Client: The target is Universal stress protein G: MYKNILVPVDVYETSLADKALQHARFLAQSASGDIHLLHVMPKFSAELTRGFISDARKMDEYMINNSKEKLSDLVKKLNLPEERVHLHVRSGNVRDEVIKLADELAAGAIIVGSRNPNIQTHLLGSEAASIVRYAHVPVFVIR

The starting binder is: SEEELARALQEAAEEAYENGISVSDAVEELYEEVGPDAILDYYGINTLKDVLEFLVEEIEEAKQ

Folding the sequences together gives this model.
Amino acid sequence: MYKNILVPVDVYETSLADKALQHARFLAQSASGDIHLLHVMPKFSAELTRGFISDARKMDEYMINNSKEKLSDLVKKLNLPEERVHLHVRSGNVRDEVIKLADELAAGAIIVGSRNPNIQTHLLGSEAASIVRYAHVPVFVIR
Amino acid sequence: SEEELARALQEAAEEAYENGISVSDAVEELYEEVGPDAILDYYGINTLKDVLEFLVEEIEEAKQ
Repeated sequence: MYKNILVPVDVYETSLADKALQHARFLAQSASGDIHLLHVMPKFSAELTRGFISDARKMDEYMINNSKEKLSDLVKKLNLPEERVHLHVRSGNVRDEVIKLADELAAGAIIVGSRNPNIQTHLLGSEAASIVRYAHVPVFVIR
Repeated sequence: SEEELARALQEAAEEAYENGISVSDAVEELYEEVGPDAILDYYGINTLKDVLEFLVEEIEEAKQ
């Protein structure tokens, strides 16, 4: 049932993920399951590297690695069981990428945190509402 | 536009490299100068700070 649990994380506001990840750990532990962290970054236009030697691929790799490092730091900070945690970084629309990964994993649940209305990211608030509306699996909203 | 953002980021990266201005300050100045903008909102200030840091590192590598 909870063999794969998906937790969308904003790597720039990782404190908002604390409660969501603790709930994910509790549920995954009961099923000997895995926790999947997903950060969705915007698609970067090739124009952003115009005039530099590097191409857009090098910038994408840098941003992916940077985001994975932030996710890894969160796993360590919360003492999550590293052998059961998988880090994912994707580009595109937050709702779409979250739902797509949940379907690929056959995830038993998506666990999202909540946030004050002044959220500068699109992961929580309106994005959480969109995930609830369109997901094909149970969604937990952690307050 | 994307082209205007790219030019602004390139100029900010060159200024930060040459004058020692922090990446964080350079991006914050860009947001203040432009104000509300759909492209800036799409990327987000923290994402653009990391992009600018990448661009500064590329300038540093080019100059050894």

Consultant: Every structure and binding outcome here is a prediction from modelled complexes, not a measurement.

Client: With E2K, V51E and E53R, is the binder stronger or weaker than at the start?

Consultant: Far weaker, by prediction, with no reliable docking. The binder's Val51, in helix 4, sits against the target's Phe44, Met59 and Met63, while its Glu2 and Glu53 only graze the target. Burying a charge in that greasy patch is the likeliest problem, though the substitutions come together. The start remains the baseline.

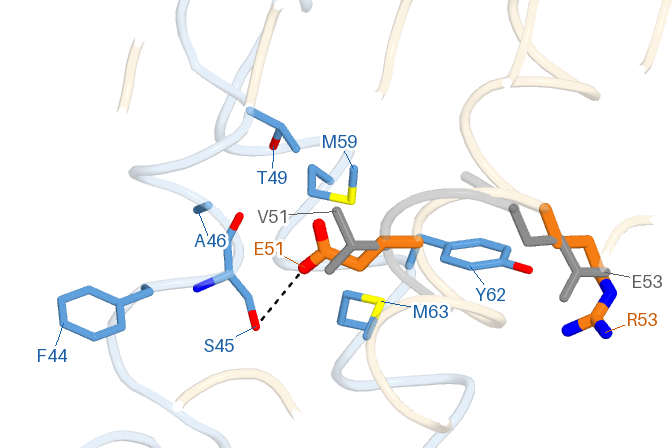
V51E and E53R near the target's Phe44, Met59, Tyr62 and Met63, with old side chains gray, new ones orange and target residues blue. Only one of the repeated predictions is pictured each time, with dashes for its possible hydrogen bonds; a bond that most other predictions lack is treated as absent in the text.

Client: Does binding get worse or better with L5F and T47I?

Consultant: Better, most likely, and both enter the baseline. In binder helix 1, Phe5 rests on the target's Leu48 as leucine does. In helix 4, the more hydrophobic Ile47 keeps threonine's contacts with the target's Pro42 and Phe44 and also reaches Tyr12. The binder's Glu2 gains a hydrogen bond to target Ser45. Neither substitution can be credited alone.

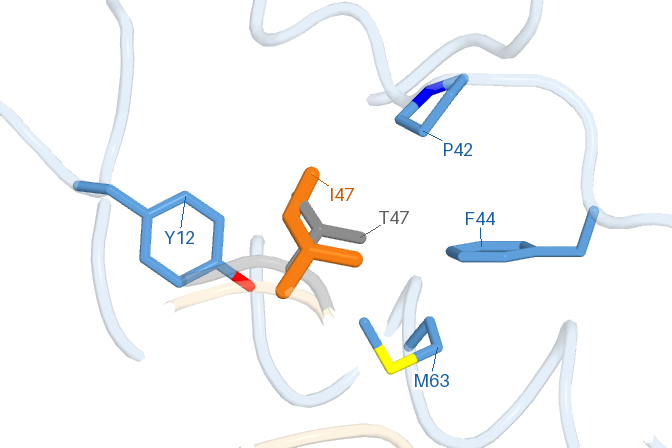
T47I beside the target's Tyr12, Pro42 and Phe44.

Client: What are E2D and L55V likely to do to binding?

Consultant: Likely diminish it, so neither stays. The binder's shorter Asp2 loses the hydrogen bond to target Ser45 and sits near target Glu47, where like charges may repel. Its Val55 meets target Phe52, whereas leucine only brushes Leu48, but that evidently does not rescue the pair.

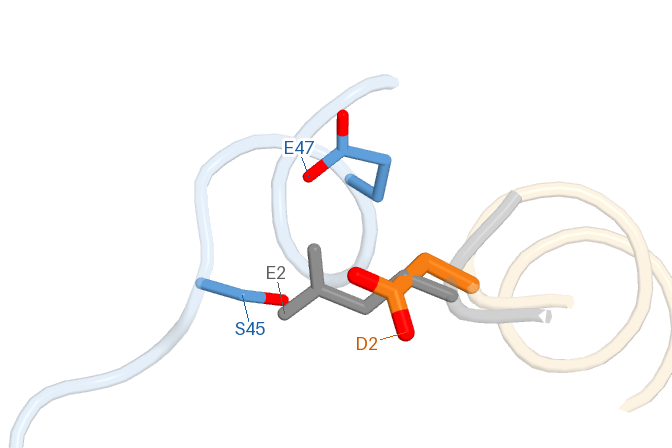
E2D beside the target's Ser45 and Glu47.

Client: Do Y43F, D50E and V51T together reduce affinity?

Consultant: Yes, predicted affinity falls sharply, and no dependable complex emerges. Phenylalanine lacks the hydroxyl with which the binder's Tyr43 can bond to the backbone of target Ser45. The binder's Asp50 hydrogen-bonds to target Tyr12 and Asn66 and pairs with Lys70, an arrangement glutamate may be too long for. Threonine adds polarity against target Phe44 and Met63. Any of these could matter.

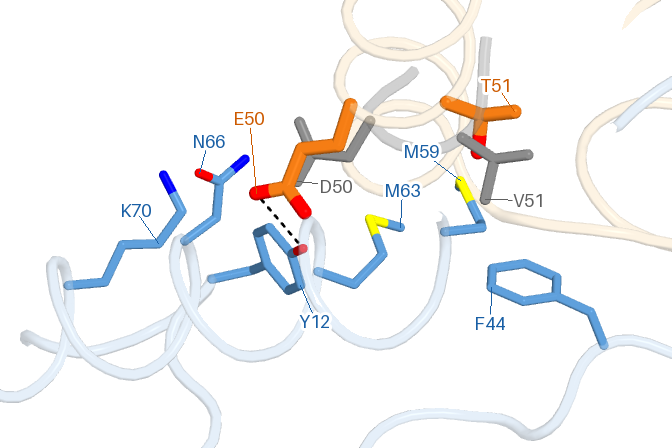
D50E and V51T among the target's Tyr12, Phe44, Met63, Asn66 and Lys70.

Client: Were the binder to carry Y42D and V51A, how would it fare?

Consultant: Likely far worse than the baseline, again without a trustworthy pose. Aspartate replaces a ring in binder helix 3 that lies on target Pro42, and alanine offers less to target Phe44 and Met63 than valine. Both plausibly remove hydrophobic packing.

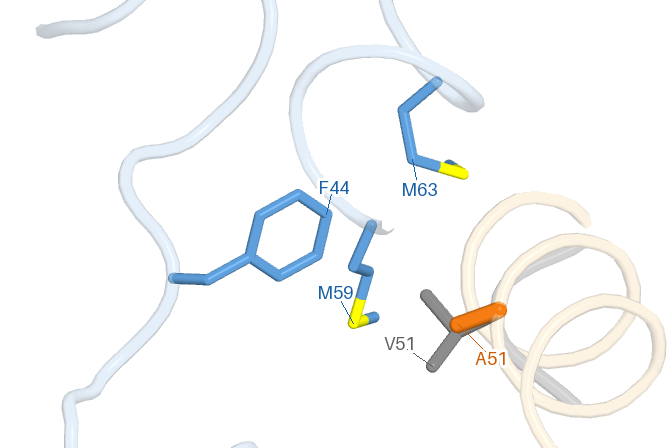
V51A facing the target's Phe44, Met59 and Met63.

Client: Do E2D, F54Y and E61M leave binding unchanged?

Consultant: Yes, about unchanged in the prediction, so the baseline stands. The binder's Tyr54 keeps phenylalanine's place against target Lys58, Met59 and Tyr62 and adds a hydrogen bond to Ser54. However, binder positions 58 and 61 both lose salt bridges to target Lys58, and Asp2 loses the bond to target Ser45. Gains and losses may cancel.

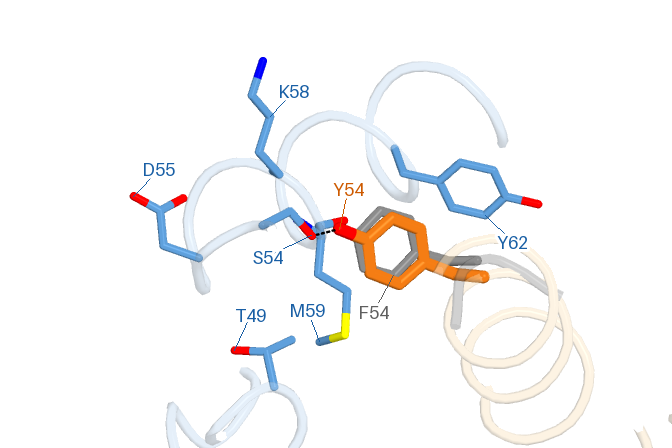
F54Y beside the target's Ser54, Lys58, Met59 and Tyr62.

Client: Is the Q10N and Y43W variant a stronger binder than the baseline, or a weaker one?

Consultant: A weaker one, the models suggest. The binder's Asn10 still touches target Phe52, with its backbone hydrogen bond moving from target Arg50 to Gly51. Its Trp43 keeps target Phe44 and Leu48 but loses Pro42 and the Ser45 bond, so a bigger ring seems a poor stand-in for tyrosine.

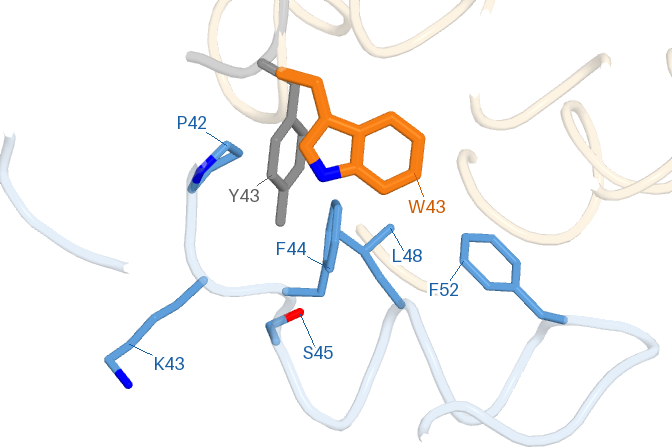
Y43W near the target's Pro42, Phe44, Ser45 and Leu48.

Client: Is binding worse or better with L9A and Y42A?

Consultant: Much worse, most likely. Neither alanine holds a contact. The binder's Leu9 only skims target Leu48, but its Tyr42 covers target Pro42, and without that ring the neighbouring Tyr43 also lacks its bond to target Ser45. The two tyrosines may work together, although trimming Leu9 could also loosen the binder's fold.

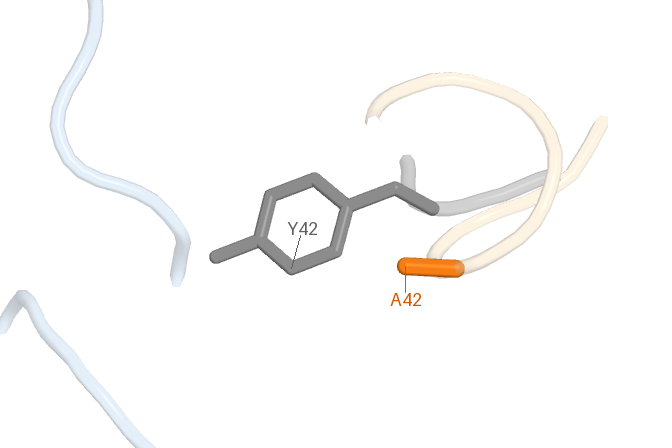
Y42A, with the old binder laid onto the new pose and no target residue close enough to draw.

Client: What is the likely effect of Y42I and N46F?

Consultant: Likely diminished binding. The binder's Phe46 touches target Tyr12 just as asparagine does. Its Ile42 fails to hold target Pro42, and its Tyr43 loses both target Leu48 and the Ser45 bond. Hydrophobicity alone seems insufficient at position 42; a flat ring may suit proline better.

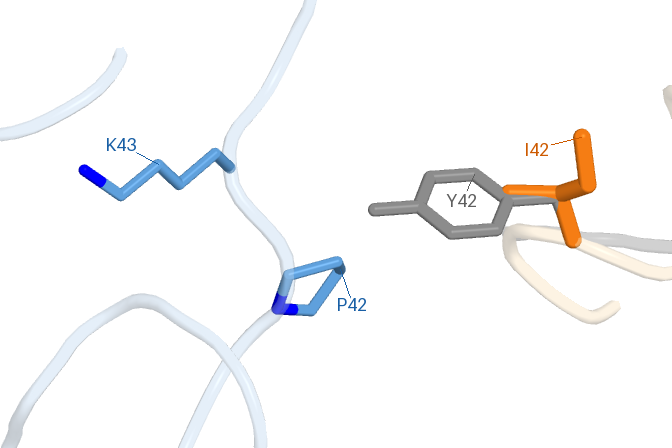
Y42I near the target's Pro42 and Lys43.

Client: Do A6Y and F54W lower affinity?

Consultant: Yes, computed affinity decreases. Both larger rings touch more of the target: the binder's Tyr6 adds Ser45 and Leu48 to Glu47, and its Trp54 adds Thr49 and Ser54. Yet binder Phe5 and Tyr43 lose target Leu48, and binder Glu2 loses its hydrogen bond. The added bulk may displace useful contacts.

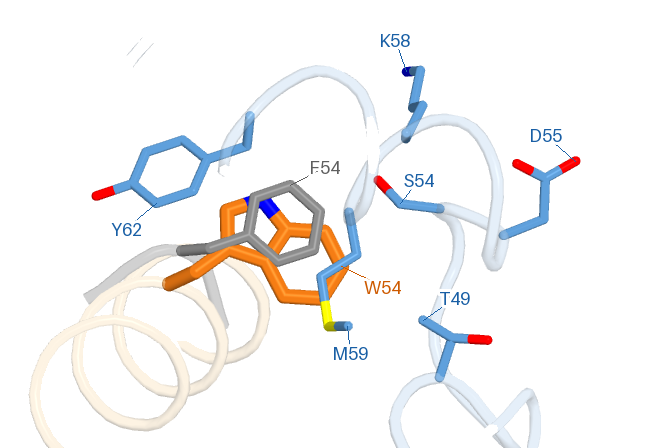
F54W against the target's Thr49, Ser54, Lys58, Met59 and Tyr62.

Client: How would a binder carrying V23P, E53K and K63R compare?

Consultant: Likely better than the baseline, and all three carry forward. Binder positions 23, in helix 2, and 63, in helix 4, make no lasting target contact before or after. Its Lys53 only grazes target Tyr62, as glutamate does. The contacts do not explain this gain.

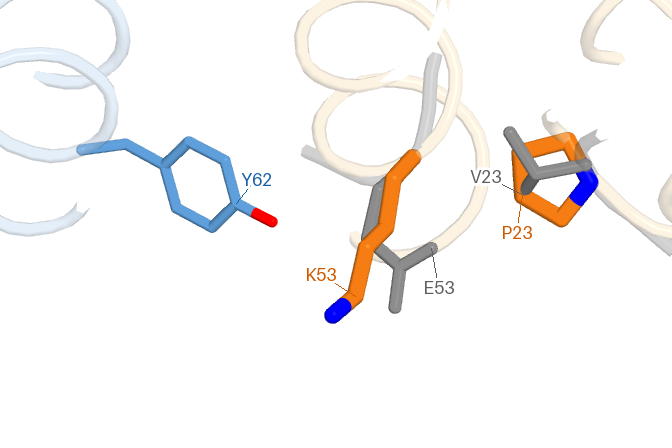
E53K and V23P, with the target's Tyr62.

Client: Does binding stay the same with K53R and L55N?

Consultant: No, predicted binding goes down. The binder's Arg53 gains hydrogen bonds to target Tyr62 and Asn66, but polar Asn55 gives up leucine's packing on target Phe52. Binder Gln10 also loses bonds to the backbone of target Leu48 and Arg50. Loosening the hold on that region may cost more than arginine adds.

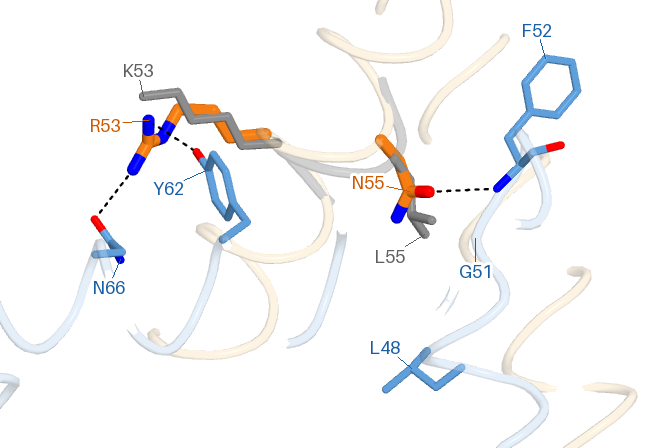
K53R and L55N near the target's Gly51, Phe52, Tyr62 and Asn66.

Client: Which describes the Y31A and I47T variant, stronger or weaker?

Consultant: Stronger, by prediction, and it becomes the baseline. Binder position 31, in helix 2, has no steady target contact with either residue. The restored Thr47 keeps target Pro42 and Phe44 but loses Tyr12, and binder Phe5 leaves target Leu48. These losses do not account for an improvement; an effect within the binder's fold is possible.

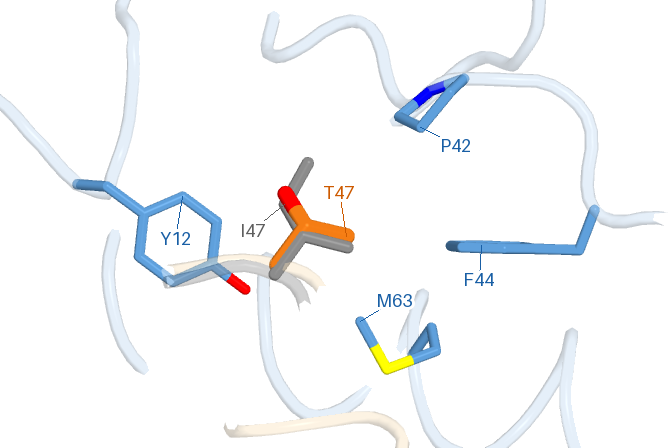
I47T beside the target's Tyr12, Pro42 and Phe44.

Client: Do S24A and T47I make binding worse or better?

Consultant: Most likely neither, so the baseline holds. Binder position 24 stays out of the interface. The binder's Ile47 regains target Tyr12, while its Tyr42 loses target Pro42 and a hydrogen bond to the Lys43 backbone. Isoleucine thus shows no consistent advantage over threonine.

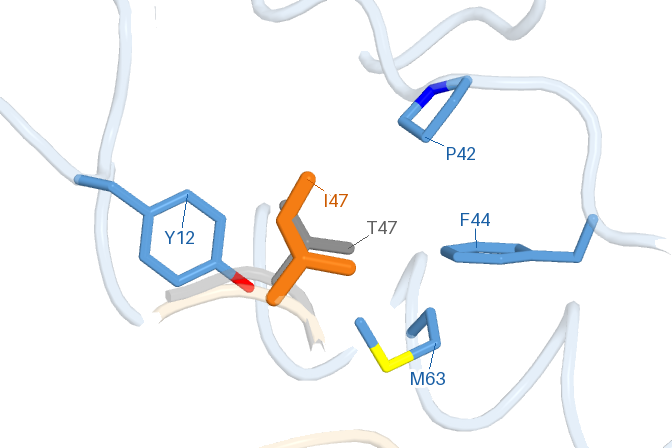
T47I near the target's Tyr12, Pro42 and Phe44.

Client: What should Y42L and Y43R do to binding?

Consultant: Likely diminish it. The binder's Leu42 trades target Pro42 and the Lys43 bond for Phe44. Its Arg43 keeps target Pro42 and bonds to the backbone of Val40 and Gly92, but abandons Phe44, Leu48 and Ser45. Binder Asp50 also loses its salt bridge to target Lys70. The new contacts seem a poor exchange for two aromatic rings.

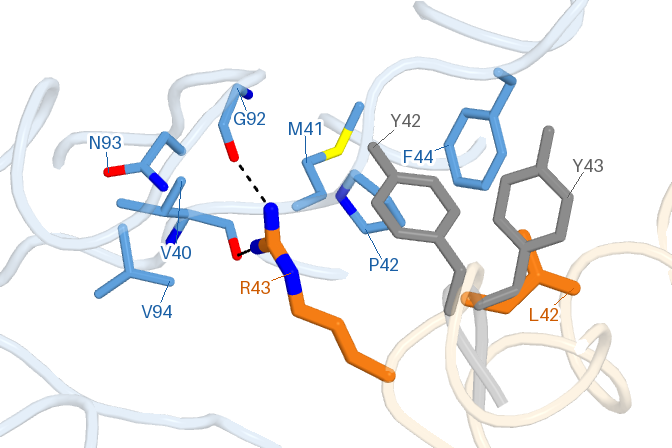
Y43R and Y42L near the target's Val40, Pro42, Phe44 and Gly92, with the old binder laid onto the new pose.

Client: Do Y43M, D50P and E57D reduce affinity?

Consultant: Yes, modelled affinity drops steeply, with no credible docking. Methionine lacks the ring and hydroxyl of binder Tyr43. Proline cannot replace binder Asp50's polar links to target Tyr12, Asn66 and Lys70, and may distort helix 4. The binder's Glu57 hardly reaches target Tyr62, making it a less likely cause.

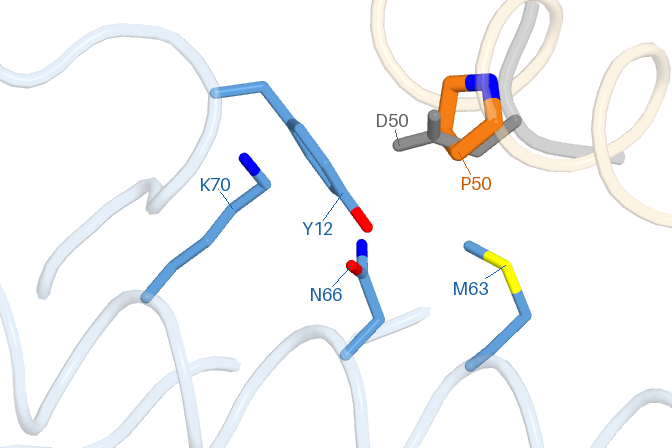
D50P facing the target's Tyr12, Met63, Asn66 and Lys70.

Client: Which design is best overall?

Consultant: The baseline from round 13, carrying L5F, V23P, Y31A, E53K and K63R. It is predicted to bind far better than the start, with a confidently modelled interface, although none of those residues makes a firm target contact.

Its sequence is: SEEEFARALQEAAEEAYENGISPSDAVEELAEEVGPDAILDYYGINTLKDVLKFLVEEIEEARQ

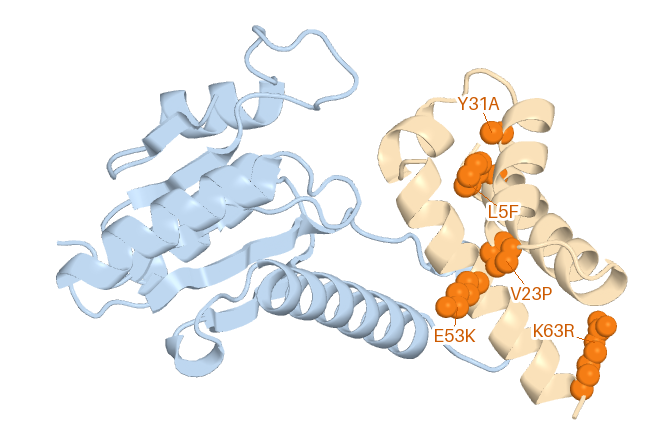
The whole final complex, with the target pale blue, the binder pale orange and side chains that differ from the start as orange spheres.

Client: What does this target want from a binder?

Consultant: The predictions favor tyrosines at binder positions 42 and 43, covering target Pro42, Phe44 and Leu48 and bonding to the nearby backbone. They favor binder Asp50 among target Tyr12, Asn66 and Lys70, and nonpolar Val51 against target Phe44 and Met63. Every variant altering one of these four fares worse, though always with other substitutions present.

Around them, the models favor binder Phe54, or perhaps tyrosine, against target Lys58, Met59 and Tyr62. Binder Leu55 and Ile59 give target Phe52 hydrophobic partners, Gln10 bonds to the backbone just before it, and Glu58 and Glu61 complement target Lys58. Binder position 47 accepts threonine or isoleucine.

The predictions argue against charge, polarity or shrinkage at binder position 51, replacing either tyrosine or Asp50, a polar residue at 55, and enlarging 6 and 54 together. Extra contacts alone are no reliable guide, since they often come at the cost of existing ones.